The target is Zinc finger BED domain-containing protein 4, from Endopterygota.

Target sequence, possibly a single domain of the protein: MSHTLQLVIKDALFSEERHEIVIKTCRKIVGHFKRSEQASRKLIECQKQCGIPTHSLIQDVEVRWNSTYNMLERLLEQKTAVNLYSVEHDRIDTLSSSDWELMKNLTQVLKFFYEATLDLSFDNACISIVIPLIALLNRKLQFRDENESEVMRSMKTKLHESMNRRFAYVQGHAALITSTLLDPRFKKHIFEF

Starting minibinder: SLRSDFKDFFNFVIKVVKRKKIKSKKIFSDLKSIKKKFKNADYREILKLYNDLKNVMEMVIDA

Here is the predicted structure of the unmutated complex.
Amino acid sequence: MSHTLQLVIKDALFSEERHEIVIKTCRKIVGHFKRSEQASRKLIECQKQCGIPTHSLIQDVEVRWNSTYNMLERLLEQKTAVNLYSVEHDRIDTLSSSDWELMKNLTQVLKFFYEATLDLSFDNACISIVIPLIALLNRKLQFRDENESEVMRSMKTKLHESMNRRFAYVQGHAALITSTLLDPRFKKHIFEF
Amino acid sequence: SLRSDFKDFFNFVIKVVKRKKIKSKKIFSDLKSIKKKFKNADYREILKLYNDLKNVMEMVIDA
């Protein structure tokens, strides 16, 4: 499940060049603070001035989508301090207002995936947990909120399409189990997405 | 087995409840009811409880 889920997230997250560019800029910003103890100390000063927690920024590991989610979420938490630092320091890349809004929309969509799967490990991701989680995630992706942005709706659509394609083998496997082991009258309840 | 599959998913939901430090009376009440019904449930009843547990998990994630 973990590898397949990574591919699903990558399909949606990198479906547009704009997302890739913004994430790359985020990595450069985080790297600026990670490479310089002086910059890190000045960020702490900015955090104190803004009255926000003095949490350090988080660098992602590209092969692990949850680390990219943590990087973006932490940057959003620290937006005011990073922006204040940027007023006084020209050597750092910057994010536009629309870039910050994109990051907010991306993390809002991914949060459901993050919360649903954070406690999964390679050793406990068995079919008995995967089947209901996939059904639940698909149901959430199909929900239409009147307040959602176009970015959020587009992301949900792309995630849903990739989920259906990449987890098709799970649905086929579950159908085989149902047809051989369970009463046909109850088959619908297991596979409703 | 279906009973074992249900126990695995139930324990996973409990794991998430603990990590998120859920305080919801409704979530706890629903989990208690599901566990009580599971004790003597036949396979048709377990299928219904599986769906109920999935709905509780959605509430846990959204909490």

Every structure and outcome here is computed, so each verdict reflects a prediction and not a laboratory measurement.

## Candidate 1: D8E

D8, on the binder's first helix, hydrogen-bonds to the target's S128. D8E keeps the charge and lengthens the side chain by one carbon.

The edit makes predicted binding weaker, and the complex has no reliable pose. Glutamate may overshoot a serine that aspartate reaches comfortably. The starting sequence remains the working design.

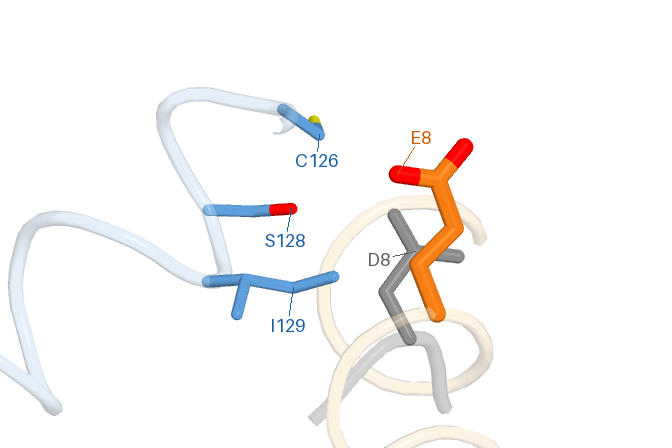
D8E near target residues C126, S128 and I129, with the old side chain in gray, the new one in orange and the target's residues in blue. Only one of the repeated predictions is pictured each time, with dashes for its possible hydrogen bonds; the description keeps to bonds found in a majority of the models.

## Candidate 2: R19Q

The binder's R19, further along helix 1, forms salt bridges with the target's E115 and D119. It also hydrogen-bonds to the E115 backbone and rests against L118 and D119.

Against the working design, R19Q is predicted to lose on binding by a wide margin. No dependable pose emerges. Glutamine is shorter and neutral, so it probably cannot tie these acidic residues together as arginine does.

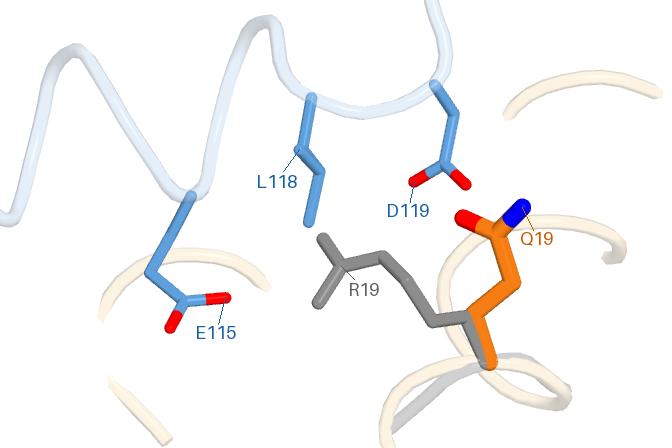
R19Q laid onto the earlier design's pose, beside target residues E115, L118 and D119.

## Candidate 3: N51Q/E58Q

Both edits fall on the binder's third helix. N51 has no consistent contact with the target, while E58 lies against the target's L136 and forms a salt bridge with R139.

For N51Q/E58Q, computed binding is much lower, and the binder's placement becomes uncertain. Losing the negative charge opposite R139 is the natural suspect, though the effect of N51Q cannot be separated out.

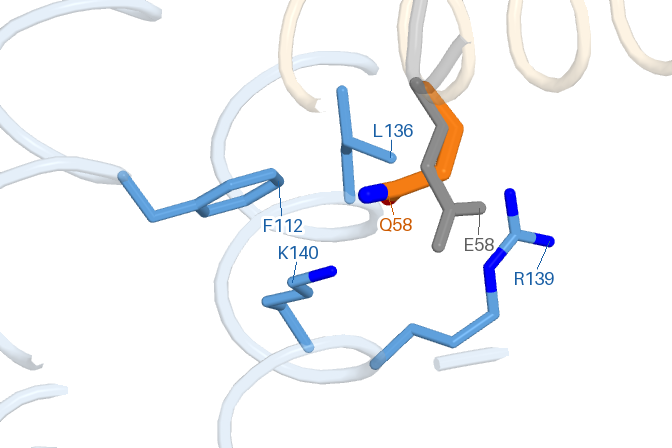
E58Q laid onto the earlier design's pose, with target residues F112, L136, R139 and K140.

## Candidate 4: N55Y/E58W

The binder's N55 and E58 both engage the target's R139, through a hydrogen bond and a salt bridge respectively. This candidate turns both into aromatics.

N55Y/E58W makes modelled binding weaker, with no trustworthy pose to inspect. Aromatic rings can stack on arginine, but here they seem a poor trade for the original polar partners. Either edit could be responsible.

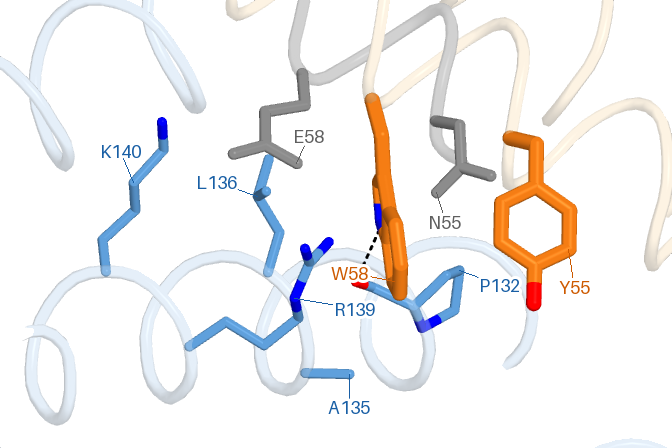
N55Y/E58W with target residues P132, A135, L136, R139 and K140.

## Candidate 5: K54A

K54, on binder helix 3, lies across the target's P132 and L136, with its positive charge close to that of R139. K54A cuts it back to a methyl group.

Against the working design, K54A likely wins on predicted binding. The alanine only grazes the target's L136, R139 and L181. Elsewhere, binder D8 now nestles against S128 and D62 against F112, while Y50 loses its hydrogen bond to the S128 backbone. Relief from repulsion by R139 probably outweighs the lost packing. K54A joins the working design.

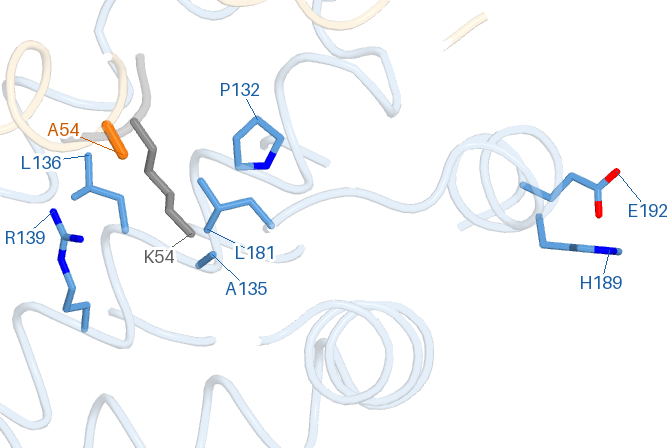
K54A among target residues including P132, L136, R139 and L181.

## Candidate 6: R19W/K20P

The binder's R19 pairs with the target's E115 and D119, and its neighbor K20 also touches E115 and forms a salt bridge with it.

For R19W/K20P, expected binding is far lower, and no credible pose remains. Together the edits strip the positive charges facing an acidic patch. Proline, which lacks a backbone NH, may also distort the helix. The working design stays as it is.

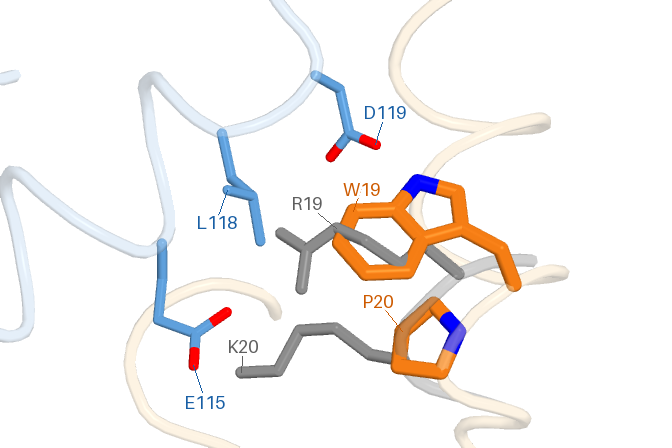
R19W/K20P laid onto the earlier design's pose, near target residues E115, L118 and D119.

## Candidate 7: I61F

I61, near the end of binder helix 3, sits against the target's F112, E115 and A116. I61F offers that surface a larger hydrophobic group.

The edit makes predicted binding much weaker and leaves the pose unresolved. A rigid ring is probably too bulky for the space and may hold the helix away from the target.

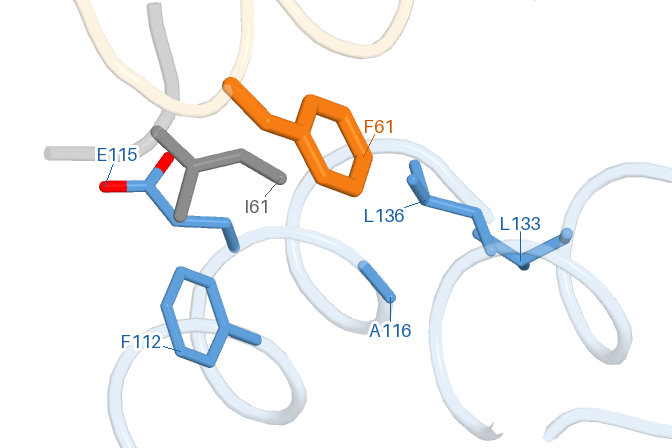
I61F with target residues F112, E115, A116, L133 and L136.

## Candidate 8: I61S

I61S takes the same isoleucine, with its contacts to the target's F112, E115 and A116, toward something small and polar.

Against the working design, it is expected to lose heavily on binding, again without a reliable pose. Serine likely leaves hydrophobic surface uncovered. Together with I61F, this suggests a site that needs a nonpolar side chain of moderate size. Isoleucine stays for now.

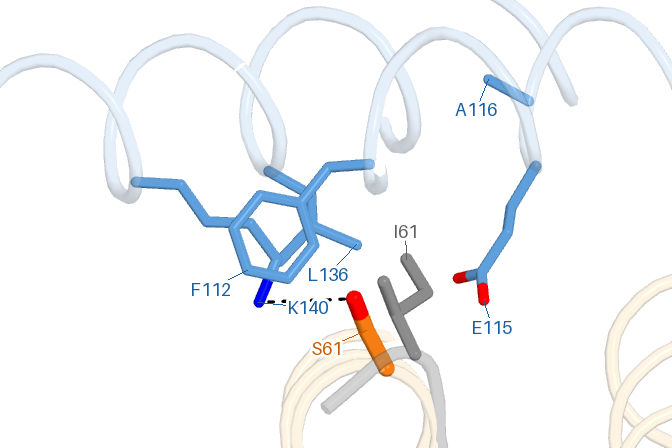
I61S with target residues F112, E115, A116, L136 and K140.

## Candidate 9: D5N/R19N

These edits sit toward opposite ends of binder helix 1, where D5 touches the target's S128 and R19 bridges E115 and D119.

For D5N/R19N, modelled binding is much lower, and the pose shifts. N5 touches the target's S128 and F193 and hydrogen-bonds to the F191 backbone. N19 keeps contact and a hydrogen bond with D119, but no longer reaches E115 or L118. Binder K15 and K20 also lose packing against D119 and E115, respectively. The missing salt bridges are a plausible cause, consistent with R19Q, although D5N may contribute.

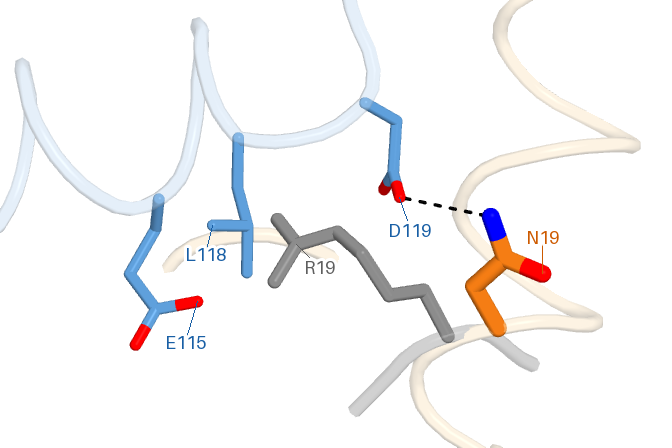
R19N beside target residues E115, L118 and D119.

## Candidate 10: F12Y

F12, in the middle of binder helix 1, fits against the target's D119, L120, I129 and L133. F12Y adds a hydroxyl to the tip of the ring.

The edit makes computed binding stronger. Tyrosine keeps that packing and adds hydrogen bonds to the target backbone at A116 and L120. Binder K20 loses its salt bridge to E115, and D62 its contact with F112. The hydroxyl apparently finds polar partners without disturbing the ring's fit, and F12Y is carried forward.

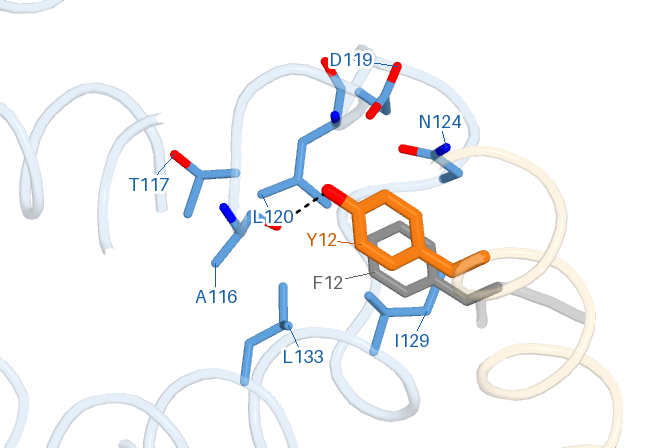
F12Y among target residues including A116, D119, L120, I129 and L133.

## Candidate 11: V16L

One helical turn beyond Y12, the binder's V16 rests on the target's D119.

Against the working design, V16L is predicted to lose badly on binding. The binder has no well-defined placement. Binder residues Y12, K15 and R19 also gather around D119, so the longer leucine may crowd a tightly arranged spot.

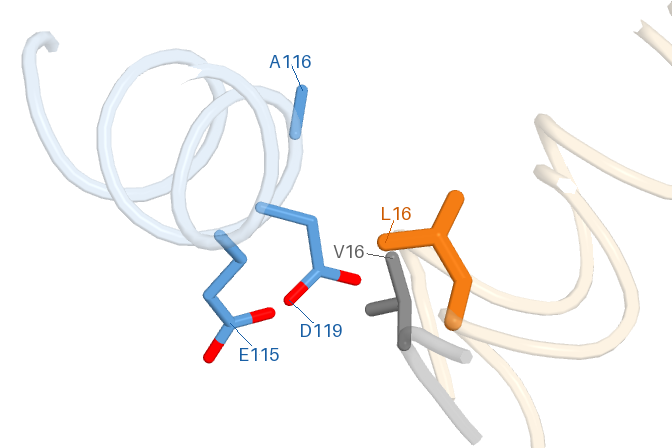
V16L near target residues E115, A116 and D119.

## Candidate 12: K32D/A54L

K32, on binder helix 2, has no lasting contact with the target. A54, on helix 3, just brushes the target's L136 and R139.

For K32D/A54L, predicted binding is higher. L54 settles against the target's P132 and hydrogen-bonds to R139 through its backbone, while binder F9 picks up contact with L133. D32 stays out of the interface. Leucine plausibly restores the packing that lysine once offered without its charge, though K32D could help indirectly. Both edits enter the working design.

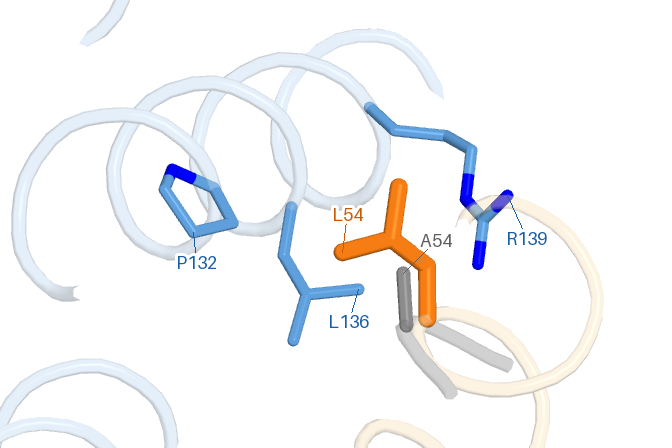
A54L with target residues P132, L136 and R139.

## Candidate 13: Y12W/Y50V

The binder's Y12 hydrogen-bonds to the target's A116 backbone and lies against D119, L120, I129 and L133. Y50, on helix 3, has no consistent target contact at this stage.

Y12W/Y50V makes expected binding far weaker. W12 touches the target's L120, I129, P132 and L133, but gives up D119 and the A116 hydrogen bond. V50 makes no regular contact. Binder K20 regains its salt bridge and L54 reaches A135, yet D8 and F9 lose packing and K15 loses its hydrogen bond to the D119 backbone. The larger ring may unsettle helix 1, although Y50V could share the blame.

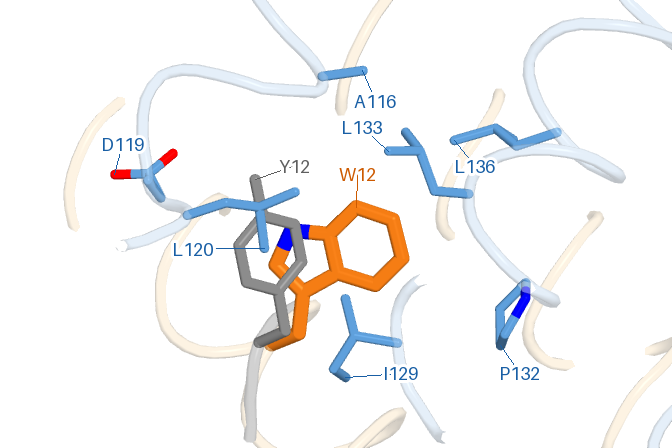
Y12W among target residues including A116, D119, L120, I129, P132 and L133.

## Candidate 14: Y43D/I61V

On binder helix 3, Y43 makes no steady contact with the target, while I61 covers the target's F112, E115 and A116.

Against the working design, Y43D/I61V likely wins on modelled binding. V61 keeps isoleucine's partners, and D43 remains off the interface. Binder M57 gains contact with A116, while L47 loses L182. Valine fits the preference for a moderate nonpolar group and may let the helix sit closer, but the contacts do not reveal which edit helps. Both are kept.

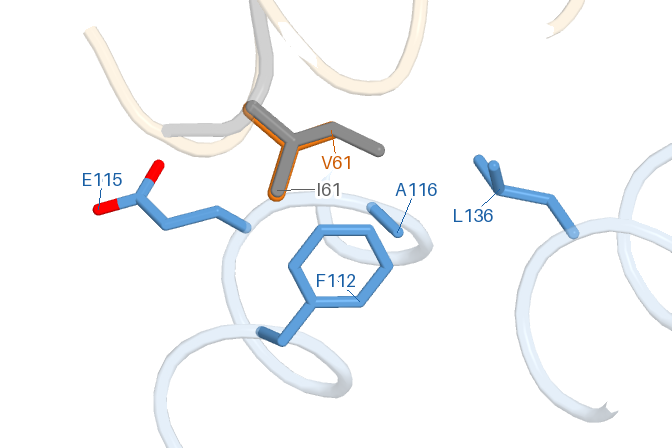
I61V with target residues F112, E115, A116 and L136.

## Candidate 15: E58N

In the working design, the binder's E58 now touches the target's F112 and forms salt bridges with both R139 and K140.

For E58N, computed binding is much lower. N58 rests on L136 and hydrogen-bonds to K140, but the salt bridges are gone. Binder L47 recovers its contact with L182, while V16 loses D119 and L54 loses its backbone hydrogen bond to R139. Made alone, this edit supports what the paired E58Q and E58W candidates suggested: the basic patch seems to need an acid with glutamate's reach.

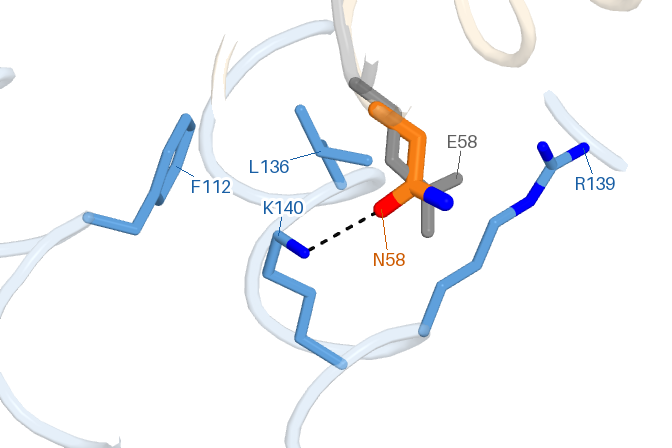
E58N with target residues F112, L136, R139 and K140.

## Candidate 16: D5Y

D5, near the start of binder helix 1, lies against the target's S128 and F191.

D5Y makes predicted binding much weaker. The tyrosine touches the target's I127, S128, I131 and I177, and the pose shifts. Helix 3 gains contacts through L47, N51 and L54. On helix 1, however, L2 loses F191, F9 loses L133 and Y12 loses its hydrogen bond to A116. Accommodating the ring seems to pull that helix away from more valuable interactions.

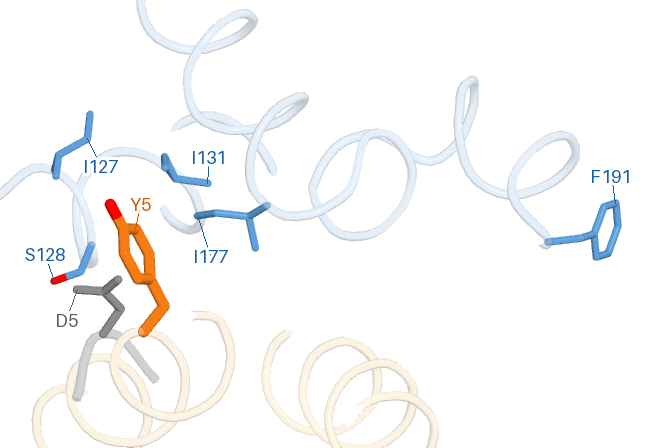
D5Y with target residues I127, S128, I131, I177 and F191.

## Candidate 17: F9H/K15L

On binder helix 1, F9 covers the target's P132 and L133. K15 rests against D119 and hydrogen-bonds to its backbone.

Against the working design, F9H/K15L is expected to lose by a large margin on binding, and it yields no convincing pose. Histidine brings polarity to a hydrophobic surface, while leucine removes a charged hydrogen-bond donor beside an acid. Either mismatch could account for the drop.

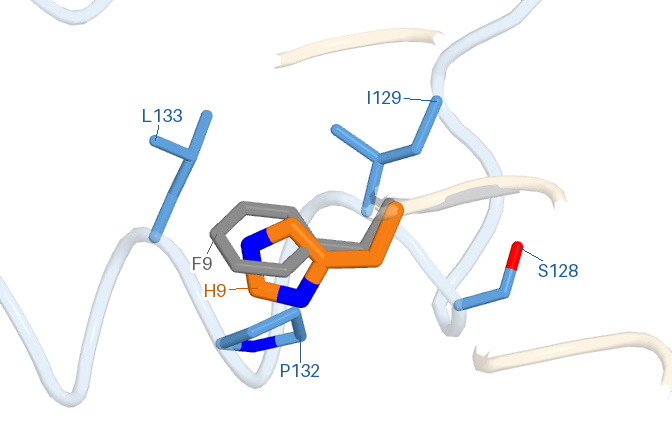
F9H laid onto the earlier design's pose, with target residues S128, I129, P132 and L133.

## Candidate 18: Y12N/D62T

The binder's Y12 spans the target's D119, L120, I129 and L133 and hydrogen-bonds to the A116 backbone. D62, at the end of helix 3, touches F112 and forms a salt bridge with K140.

For Y12N/D62T, modelled binding is far lower. N12 retains only I129, and T62 keeps F112 but loses the salt bridge. Binder K15 lets go of D119 as R19 and K20 add contacts there, and F9 moves from L133 to I129. Asparagine is probably too small to fill tyrosine's place, but the lost charge pair may matter too. Neither edit is kept.

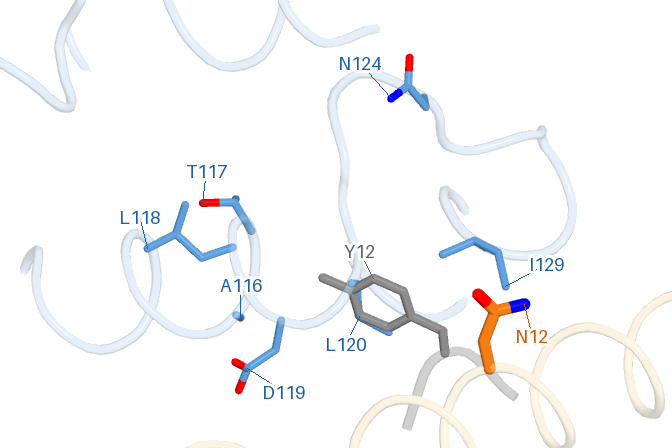
Y12N among target residues including A116, D119, L120 and I129.

## What this target wants from a binder

The best design overall is candidate 14, which carries F12Y/K32D/Y43D/K54L/I61V relative to the start. It is predicted to bind far better than the starting minibinder, and its interface is modelled with confidence.

Final sequence: SLRSDFKDFFNYVIKVVKRKKIKSKKIFSDLDSIKKKFKNADDREILKLYNDLLNVMEMVVDA

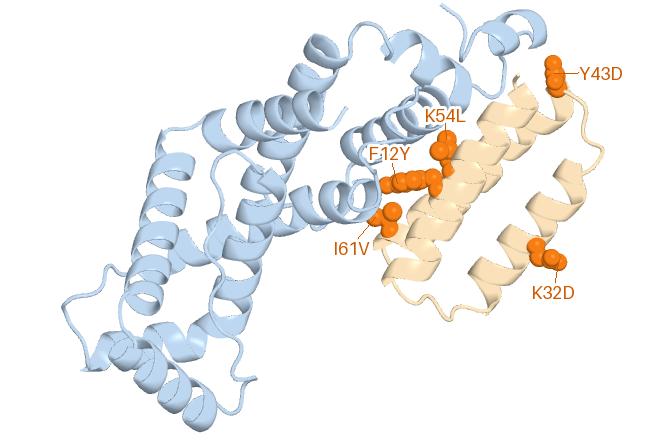
The final complex, with the target in pale blue, the binder in pale orange and the side chains that differ from the start as orange spheres.

Binder helices 1 and 3 carry the interface. On helix 1, the predictions favor tyrosine at position 12, where a ring covers the target's L120, I129 and L133 and a hydroxyl reaches the A116 backbone. They favor arginine at 19 opposite the target's E115 and D119, compact valine at 16, and short aspartates at 5 and 8 beside S128. Binder F9 and K15 also look worth keeping, though they were only changed together.

On helix 3, the predictions favor an uncharged residue at 54, with leucine in the best design, and valine or isoleucine at 61 against the target's F112 and A116. Glutamate at 58 pairs with the target's R139 and K140, supported by binder N55 and D62. The aspartates at 32 and 43 have no demonstrated role of their own.

The predictions argue against lysine at binder position 54, against neutralizing 19 or 58, against extra bulk at 5, 8, 16 or 61, and against small polar residues in place of the packing groups at 12 and 61.